Redesigning a small binder against a RelE/StbE family toxin

A phenylalanine on a strand of the target was the most distinctive residue of this site, offering a partner both an aromatic ring to rest against and a backbone to hydrogen bond with. The target was a bacterial mRNA interferase toxin of the RelE/StbE family, from a type II toxin-antitoxin system. Every structure here was computed, and every verdict on binding was a prediction drawn from a modeled interface, with nothing measured.

Target sequence: MAYQVKFEEKAKADFAKLDNSVKIKILKYLKKIEERDDPRTLGEELAENLAGYWRYRVGDFRLIAEIQDDVFVVLMLVIDKRATVYKIAAKRLAK

Starting binder, 91 residues: DKDKKKKEKFISVLLNALFEFRQGVKSMEIKVISDKGDVLSIKLDDKNYKNALDFVLEEGKKFFSKLKKKGKNPVVKIRDLETGKELIVKI

Folding the sequences together gives this model.
């Protein structure tokens, strides 16, 4: 069963502000995620204060997601540059 | 450069429309209509999503190049075909 990628509202805002070249790279990468039976064959699981969330790498950007196996969804929560994505993810998701 | 900025905004609107398709929209139509009546219409659904990015980029750029002559002012209409909701963006 293939997973579908969806976006939380704040991640939609993250995507909308990106340069077109980055938007294109991300859209291509989402196809790669959805072509796989298991979305965990790409990316890596996060640890510590973000344990349980998944991270995908697209150039200098990172996509932080929650993989929802019960509904076959990869829910994107944060999109940002590698240098700042974990600080933003901590603010939005930890606690 | 005005033309470069308009082209980037045009492409950005199309990319955002493809992104909205990912958010559970089952089917959408993107129309670009010039003040001279030129129309580009793109209909997207689950069956053609795989190629939608390449199509939008290729046909969108061709259409924009056609419009930049003679000072045409396109309006982009994005319609969710299931609900009928429209978003209108002037470029």
């Amino acid at each position: 069963m293939a997973y579908q990628v969806k976006f939380e509202e704040k991640a939609k805002a993250d995507f909308a502000k990106l340069d077109n070249s980055v938007k294109i790279k991300i859209l291509k990468y989402l196809k790669k995620i959805e072509e796989r039976d298991d979305p965990r064959t790409l990316g890596e699981e996060l640890a510590e204060n973000l344990a349980g969330y998944w991270r995908y790498r697209v150039g200098d950007f990172r996509l932080i997601a929650e993989i929802q196996d019960d509904v076959f969804v990869v829910l994107m929560l944060v999109i940002d540059k590698r240098a700042t994505v974990y600080k933003i993810a901590a603010k939005r998701l930890a606690k | 450069d005005k033309d470069k900025k308009k082209k980037e905004k045009f492409i950005s609107v199309l990319l955002n429309a493809l992104f909205e398709f990912r958010q559970g929209v089952k089917s959408m139509e993107i129309k670009v209509i010039s003040d001279k009546g030129d129309v580009l219409s793109i209909k997207l659904d689950d069956k053609n999503y795989k190629n939608a990015l390449d199509f939008v980029l290729e046909e969108g750029k061709k259409f924009f190049s056609k419009l930049k002559k003679k000072g045409k002012n396109p309006v982009v209409k994005i319609r969710d075909l299931e609900t009928g909701k429209e978003l209108i963006v002037k470029i």

The binder's first helix supplied most of the starting interface. Its F19 lay against that phenylalanine, target F7, and against target K12 and F15. Binder Q23 touched target K6 and F7 and hydrogen bonded to the F7 backbone, while binder R22 formed a salt bridge with target E34. Earlier in the helix, L15 rested on target N20, K23 and I24, E8 and I11 engaged target N20, and S12 and N16 hydrogen bonded to target K23.

From a loop, the backbone of binder K50 hydrogen bonded to target K31. On the binder's second helix, L53 met target L27 and K28, and L57 met target I24. All replacements below were made in the binder.

The first design, S to L at position 12 with L to W at position 53, came out behind the start in the prediction. Serine had hydrogen bonded to target K23, which a leucine side chain cannot do, and tryptophan needed more room than L53 had occupied against target L27 and K28. No reliable pose emerged, so either explanation remained an inference.

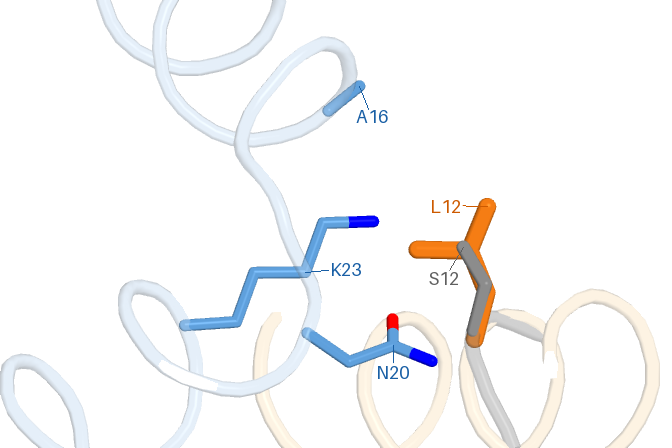
S to L at position 12, overlaid on the earlier pose near target N20 and K23, with the old side chain gray, the new one orange and target residues blue. Dashes in these pictures mark polar contacts in a single prediction; some don't hold up in repeat predictions, and the text doesn't count them.

Replacing Q with M at position 23 and K with E at position 85 left the prediction about level with the start. Methionine lost the hydrogen bond to the target F7 backbone but lay against target F7 and K12, perhaps a fair exchange. Position 85, on a strand, had no lasting target contact. Neither replacement was kept.

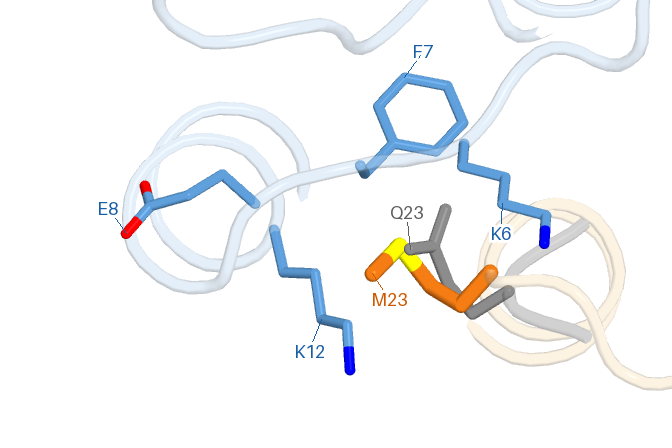
Q to M at position 23, beside target K6, F7 and K12.

I to Q at position 11 and L to K at position 15 together made a far poorer predicted binder. Both original side chains had rested on target N20, with L15 also covering target K23 and I24. The complex could not be placed with confidence, plausibly because nonpolar surface was lost and a positive charge arrived beside a target lysine.

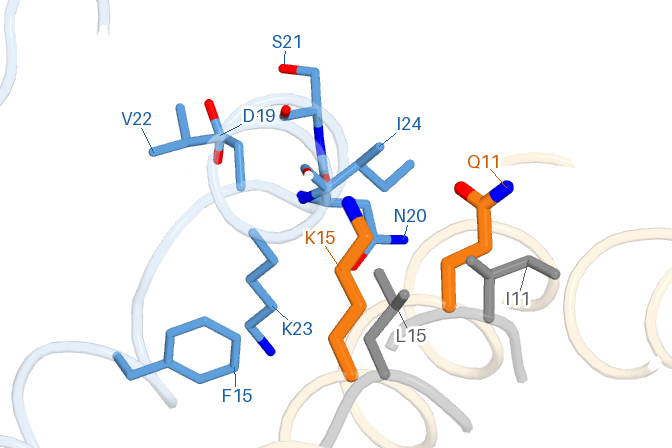
L to K at position 15 and I to Q at position 11, overlaid on the earlier pose near target N20, K23 and I24.

With L to W at position 15 and F to G at position 19, the design fell far behind in the prediction and had no dependable pose. Glycine removed the whole side chain that had met target F7, K12 and F15, and it also tends to destabilize helices. Tryptophan may have crowded target K23 and I24.

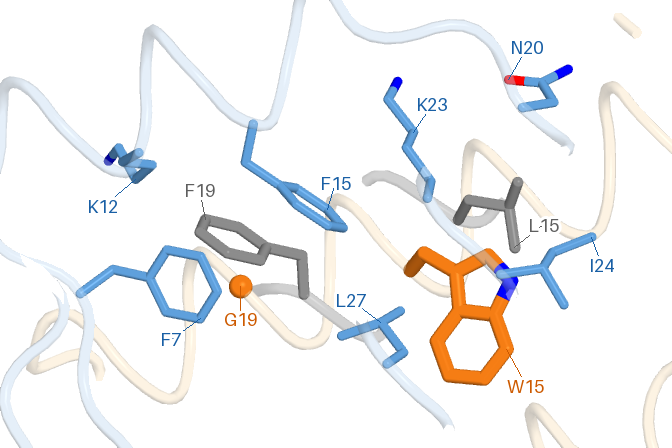
L to W at position 15 and F to G at position 19, with target F7, F15, K23 and I24.

F to Y at position 19, paired with L to R at position 57, gave a much poorer predicted binder. Tyrosine added a hydroxyl to the ring that had faced target F7 and F15, and arginine put a charge where leucine had touched target I24. Burying polar groups without partners is costly, although the model was too uncertain to show that happening.

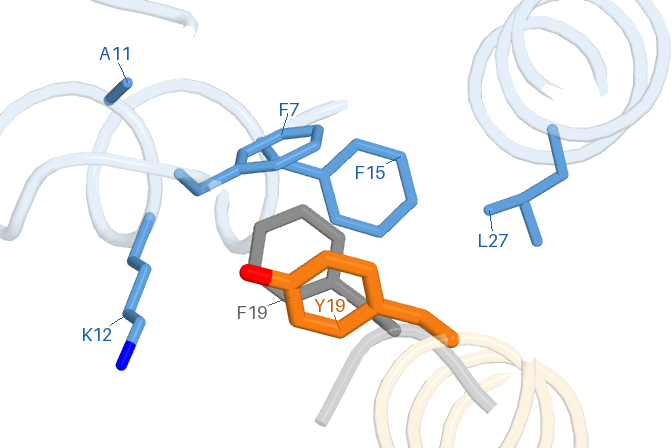
F to Y at position 19, among target F7, K12 and F15.

The next design combined F to Y at position 19 with L to F at position 57 and also came out far behind in the prediction. Keeping a nonpolar residue opposite target I24 did not restore a trustworthy pose. That cast suspicion on the shared tyrosine, though it was never tried alone.

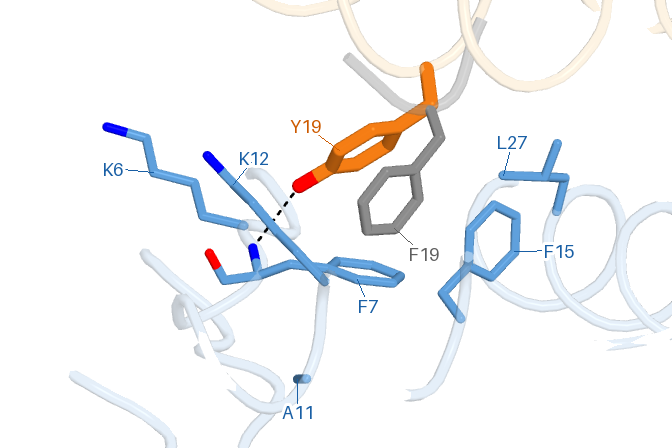
F to Y at position 19, with target K6, F7, K12 and F15.

S to N at position 12 with K to E at position 61 produced a better predicted binder. The hydrogen bond from position 12 moved from target K23 to target N20, where the longer amide may have found a more suitable partner. Position 61 made no steady contact, but its charge reversal could have suited this lysine-rich site from a distance. Both replacements were carried forward in the best design so far.

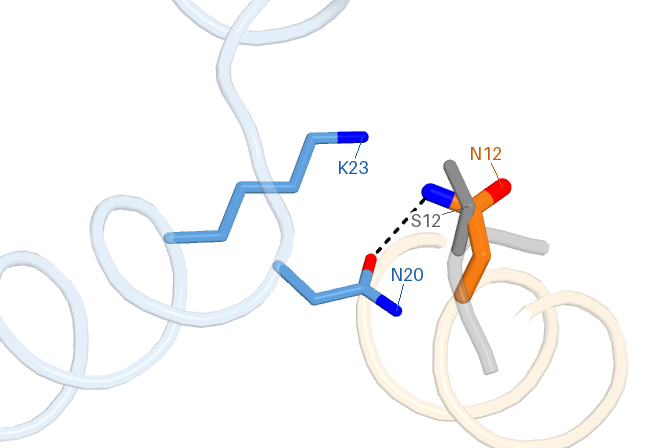
S to N at position 12, beside target N20 and K23.

Against that design, L to A at position 15 with F to R at position 55 came out behind in the prediction. Alanine still touched target K23 but no longer reached target N20 or I24, suggesting that it was too short to fill the space. Position 55, on the second helix, had no steady contact before or after.

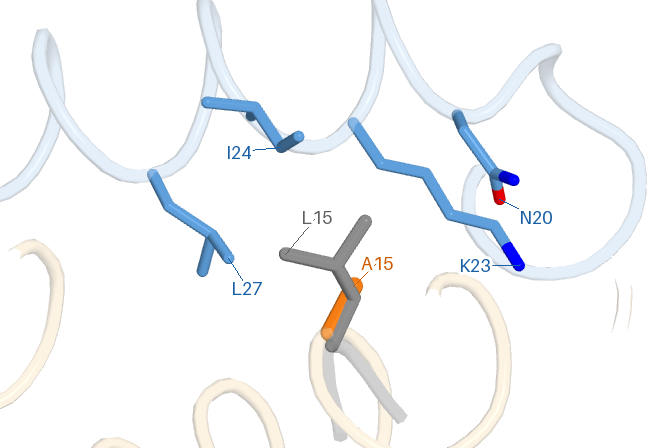
L to A at position 15, facing target N20, K23 and I24.

A design carrying F to W at position 19 and N to M at position 51 was a far poorer predicted binder, with no credible pose. Binder N51 had only grazed target K31, whereas F19 had been well engaged with target F7, K12 and F15. An oversized ring at position 19 was therefore the likelier cause.

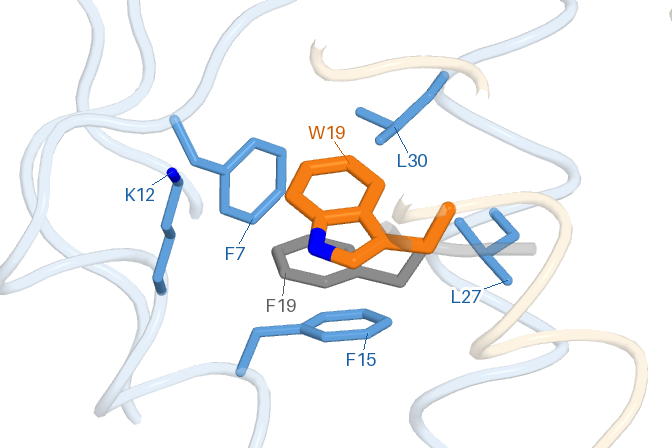
F to W at position 19, among target F7, F15, L27 and L30.

L to Q at position 15 and R to F at position 22 put the design far behind in the prediction. Phenylalanine could not maintain the salt bridge to target E34, and glutamine brought a polar amide to the spot beside target I24. The binder's placement was uncertain, and either change could have been responsible.

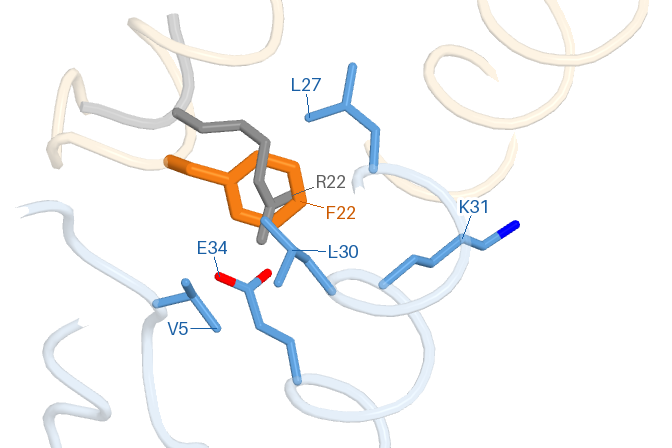
R to F at position 22, near target L27, L30 and E34.

Combining R to Y at position 22 with L to W at position 53 yielded a much poorer predicted binder. Tyrosine settled against target L27 and L30 in place of the salt bridge to target E34, while tryptophan kept target L27 but lost K28. The hydrogen bonds from binder Q23 to target F7 and from binder K50 to target K31 also disappeared. The larger rings seemed to have disturbed the surrounding fit.

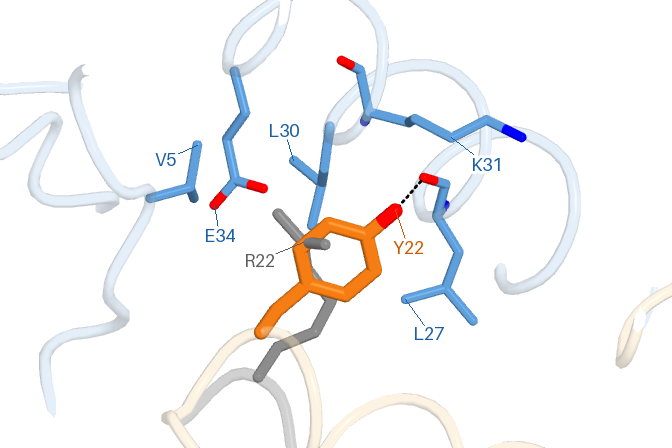
R to Y at position 22, with target L27, L30, K31 and E34.

L to D at position 18 with R to L at position 22 finished far behind in the prediction, without a reliable pose. Binder L18 had only brushed target L27, but aspartate put a charge near that nonpolar residue and is a weak helix former. Leucine at position 22 also left nothing there to pair with target E34.

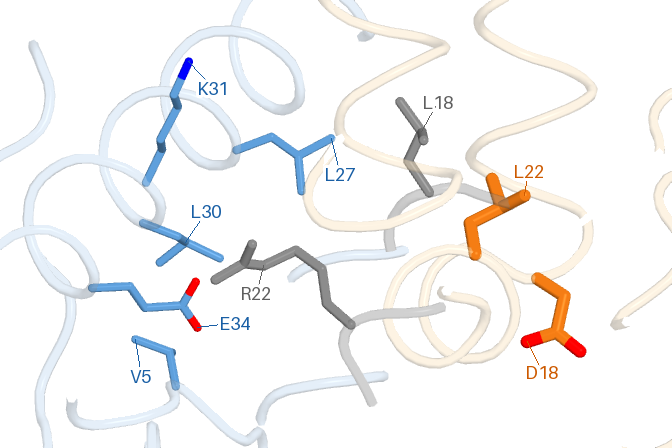
R to L at position 22 and L to D at position 18, overlaid on the earlier pose near target L27, L30 and E34.

F to I at position 19 and L to W at position 57 made a poorer predicted binder. Isoleucine kept target F7 and F15 and touched target L27 instead of K12, while tryptophan stayed on target I24. Binder E20 gained a salt bridge to target K12, but binder K50 lost its bond to target K31. A sizable nonpolar side chain apparently preserved part of the phenylalanine's role.

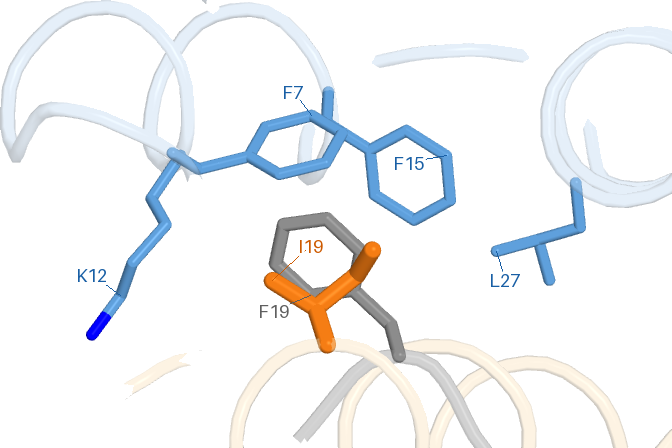
F to I at position 19, among target F7, K12, F15 and L27.

With N to S at position 16 and F to R at position 19, the design trailed far behind in the prediction. Serine may have been too short to keep asparagine's hydrogen bond to target K23, and arginine brought positive charge to a largely nonpolar patch beside target K12. No dependable pose was available to check either idea.

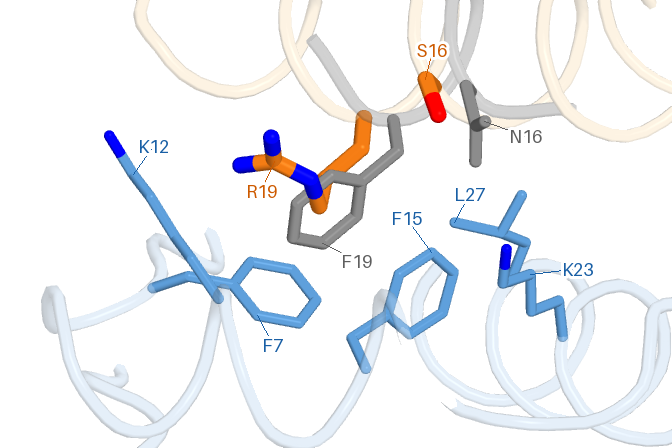
F to R at position 19 and N to S at position 16, with target F7, K12, F15 and K23.

K to M at position 68 and K to E at position 72 came out ahead in the prediction. Neither position, on the second helix and a loop respectively, held a steady target contact. Elsewhere, binder N51 took over from K50 in hydrogen bonding to target K31. The contacts did not clearly explain the gain, though less positive charge may have eased repulsion from the target's lysines. Both replacements joined the best design so far.

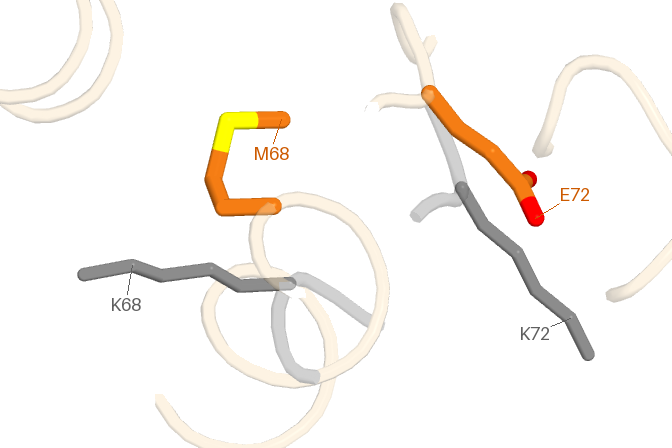
K to M at position 68 and K to E at position 72, with no target residue near enough to draw.

N to L at position 12 with F to V at position 19 was a far poorer predicted binder than that design. Leucine lost the hydrogen bond to target N20 and scarcely reached the target. Valine retained target F7, K12 and F15 but lost target L27, which F19 also touched in the best design so far. New links from binder E20 to target K12 and binder Y49 to target E34 evidently did not compensate.

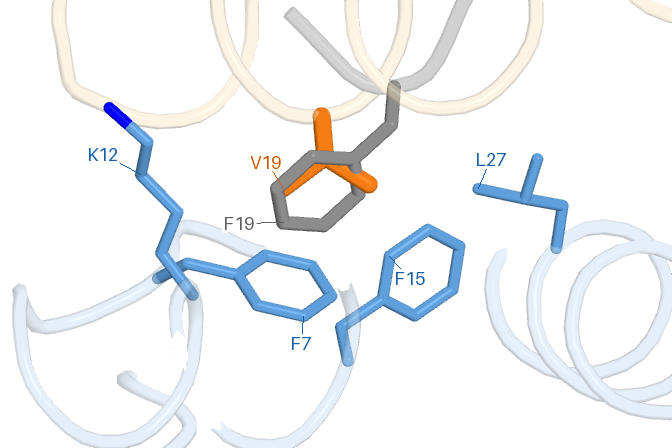
F to V at position 19, facing target F7, K12, F15 and L27.

L to A at position 15, this time with R to K at position 22, came out far behind in the prediction. Alanine again lost target N20 and I24. Lysine kept the salt bridge to target E34 but lacked the contact arginine had been making with target L30, so charge alone may not have sufficed. In the binder's loop, K50 reclaimed the bond to target K31 from N51 and also touched target E35.

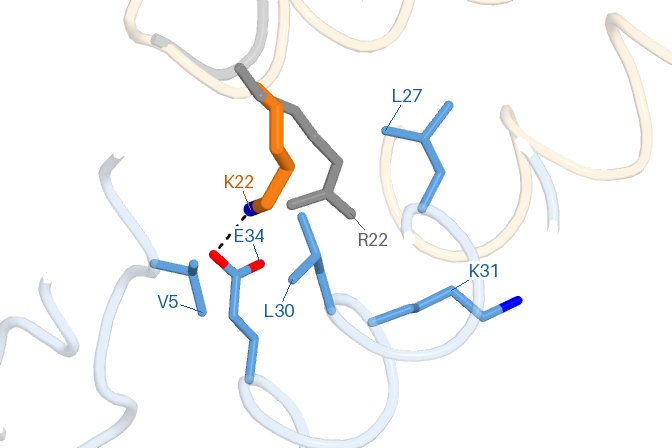
R to K at position 22, near target L30, K31 and E34.

E to I at position 8 and L to N at position 15 gave a much poorer predicted binder whose pose was unresolved. Glutamate had hydrogen bonded to target N20, a role unavailable to an isoleucine side chain. Asparagine, though similar to leucine in shape, was probably too polar for the surface around target I24.

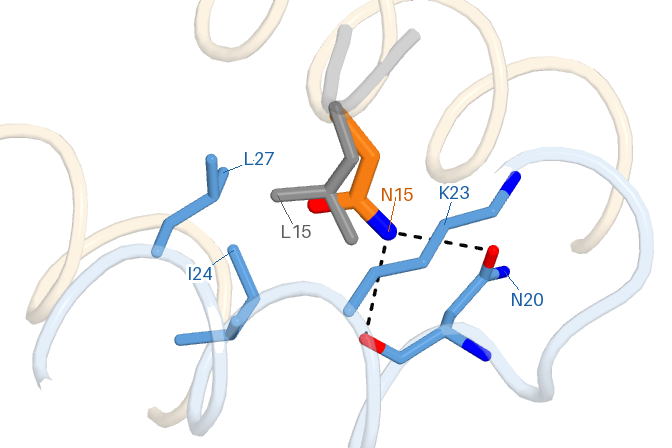
L to N at position 15, beside target N20, K23 and I24.

S to T at position 41 with F to L at position 55 made a better predicted binder, and both replacements were kept. Neither position had a steady target contact, yet binder Y49 now lay against target E34 and hydrogen bonded to it, and the binder K50 backbone regained its bond to target K31. Threonine suits strands, as at position 41, and leucine may have adjusted the second helix, so an indirect effect on the loop was plausible.

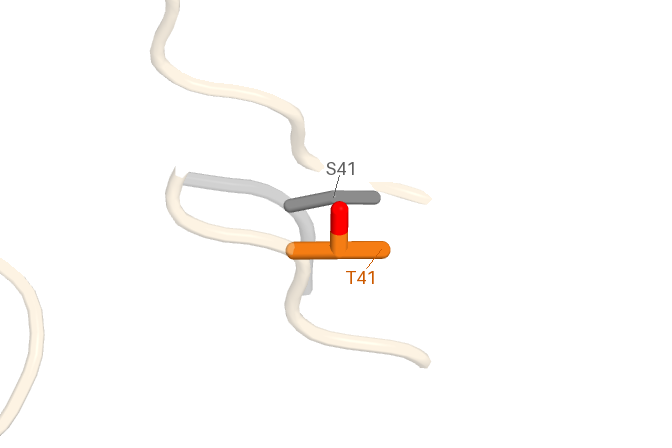
S to T at position 41, with no target residue near enough to draw.

That design was the best overall and a far better predicted binder than the start. It carried S to N at position 12, S to T at position 41, F to L at position 55, K to E at positions 61 and 72, and K to M at position 68.

Final binder sequence: DKDKKKKEKFINVLLNALFEFRQGVKSMEIKVISDKGDVLTIKLDDKNYKNALDLVLEEGEKFFSKLMKKGENPVVKIRDLETGKELIVKI

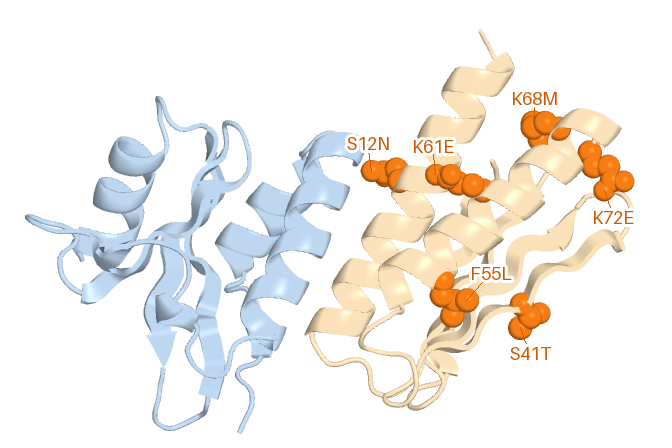
The whole final complex, with the target pale blue, the binder pale orange and side chains that differ from the start as orange spheres.

The predictions favored a binder with a closely fitted nonpolar center: phenylalanine at position 19 against target F7, K12 and F15, and leucine at position 15 against target N20, K23 and I24. Every design that altered either fell behind, whether the new residue was smaller, larger or more polar, although replacements always came in pairs and their individual effects remained inferred. Binder I11, L53 and L57 extended this surface, and no design with bulkier residues at position 53 or 57 came out ahead.

Around that center, the predictions favored polar partners: binder E8 and N12 for target N20, binder N16 for target K23, binder R22 and Y49 for target E34, and the loop backbone for target K31. Position 23 accepted glutamine or methionine beside target F7. Away from the interface, they favored fewer lysines and modest changes to the scaffold. What they disfavored was charge or a change of size in the nonpolar center, leucine at position 12, and giving up the arginine at position 22.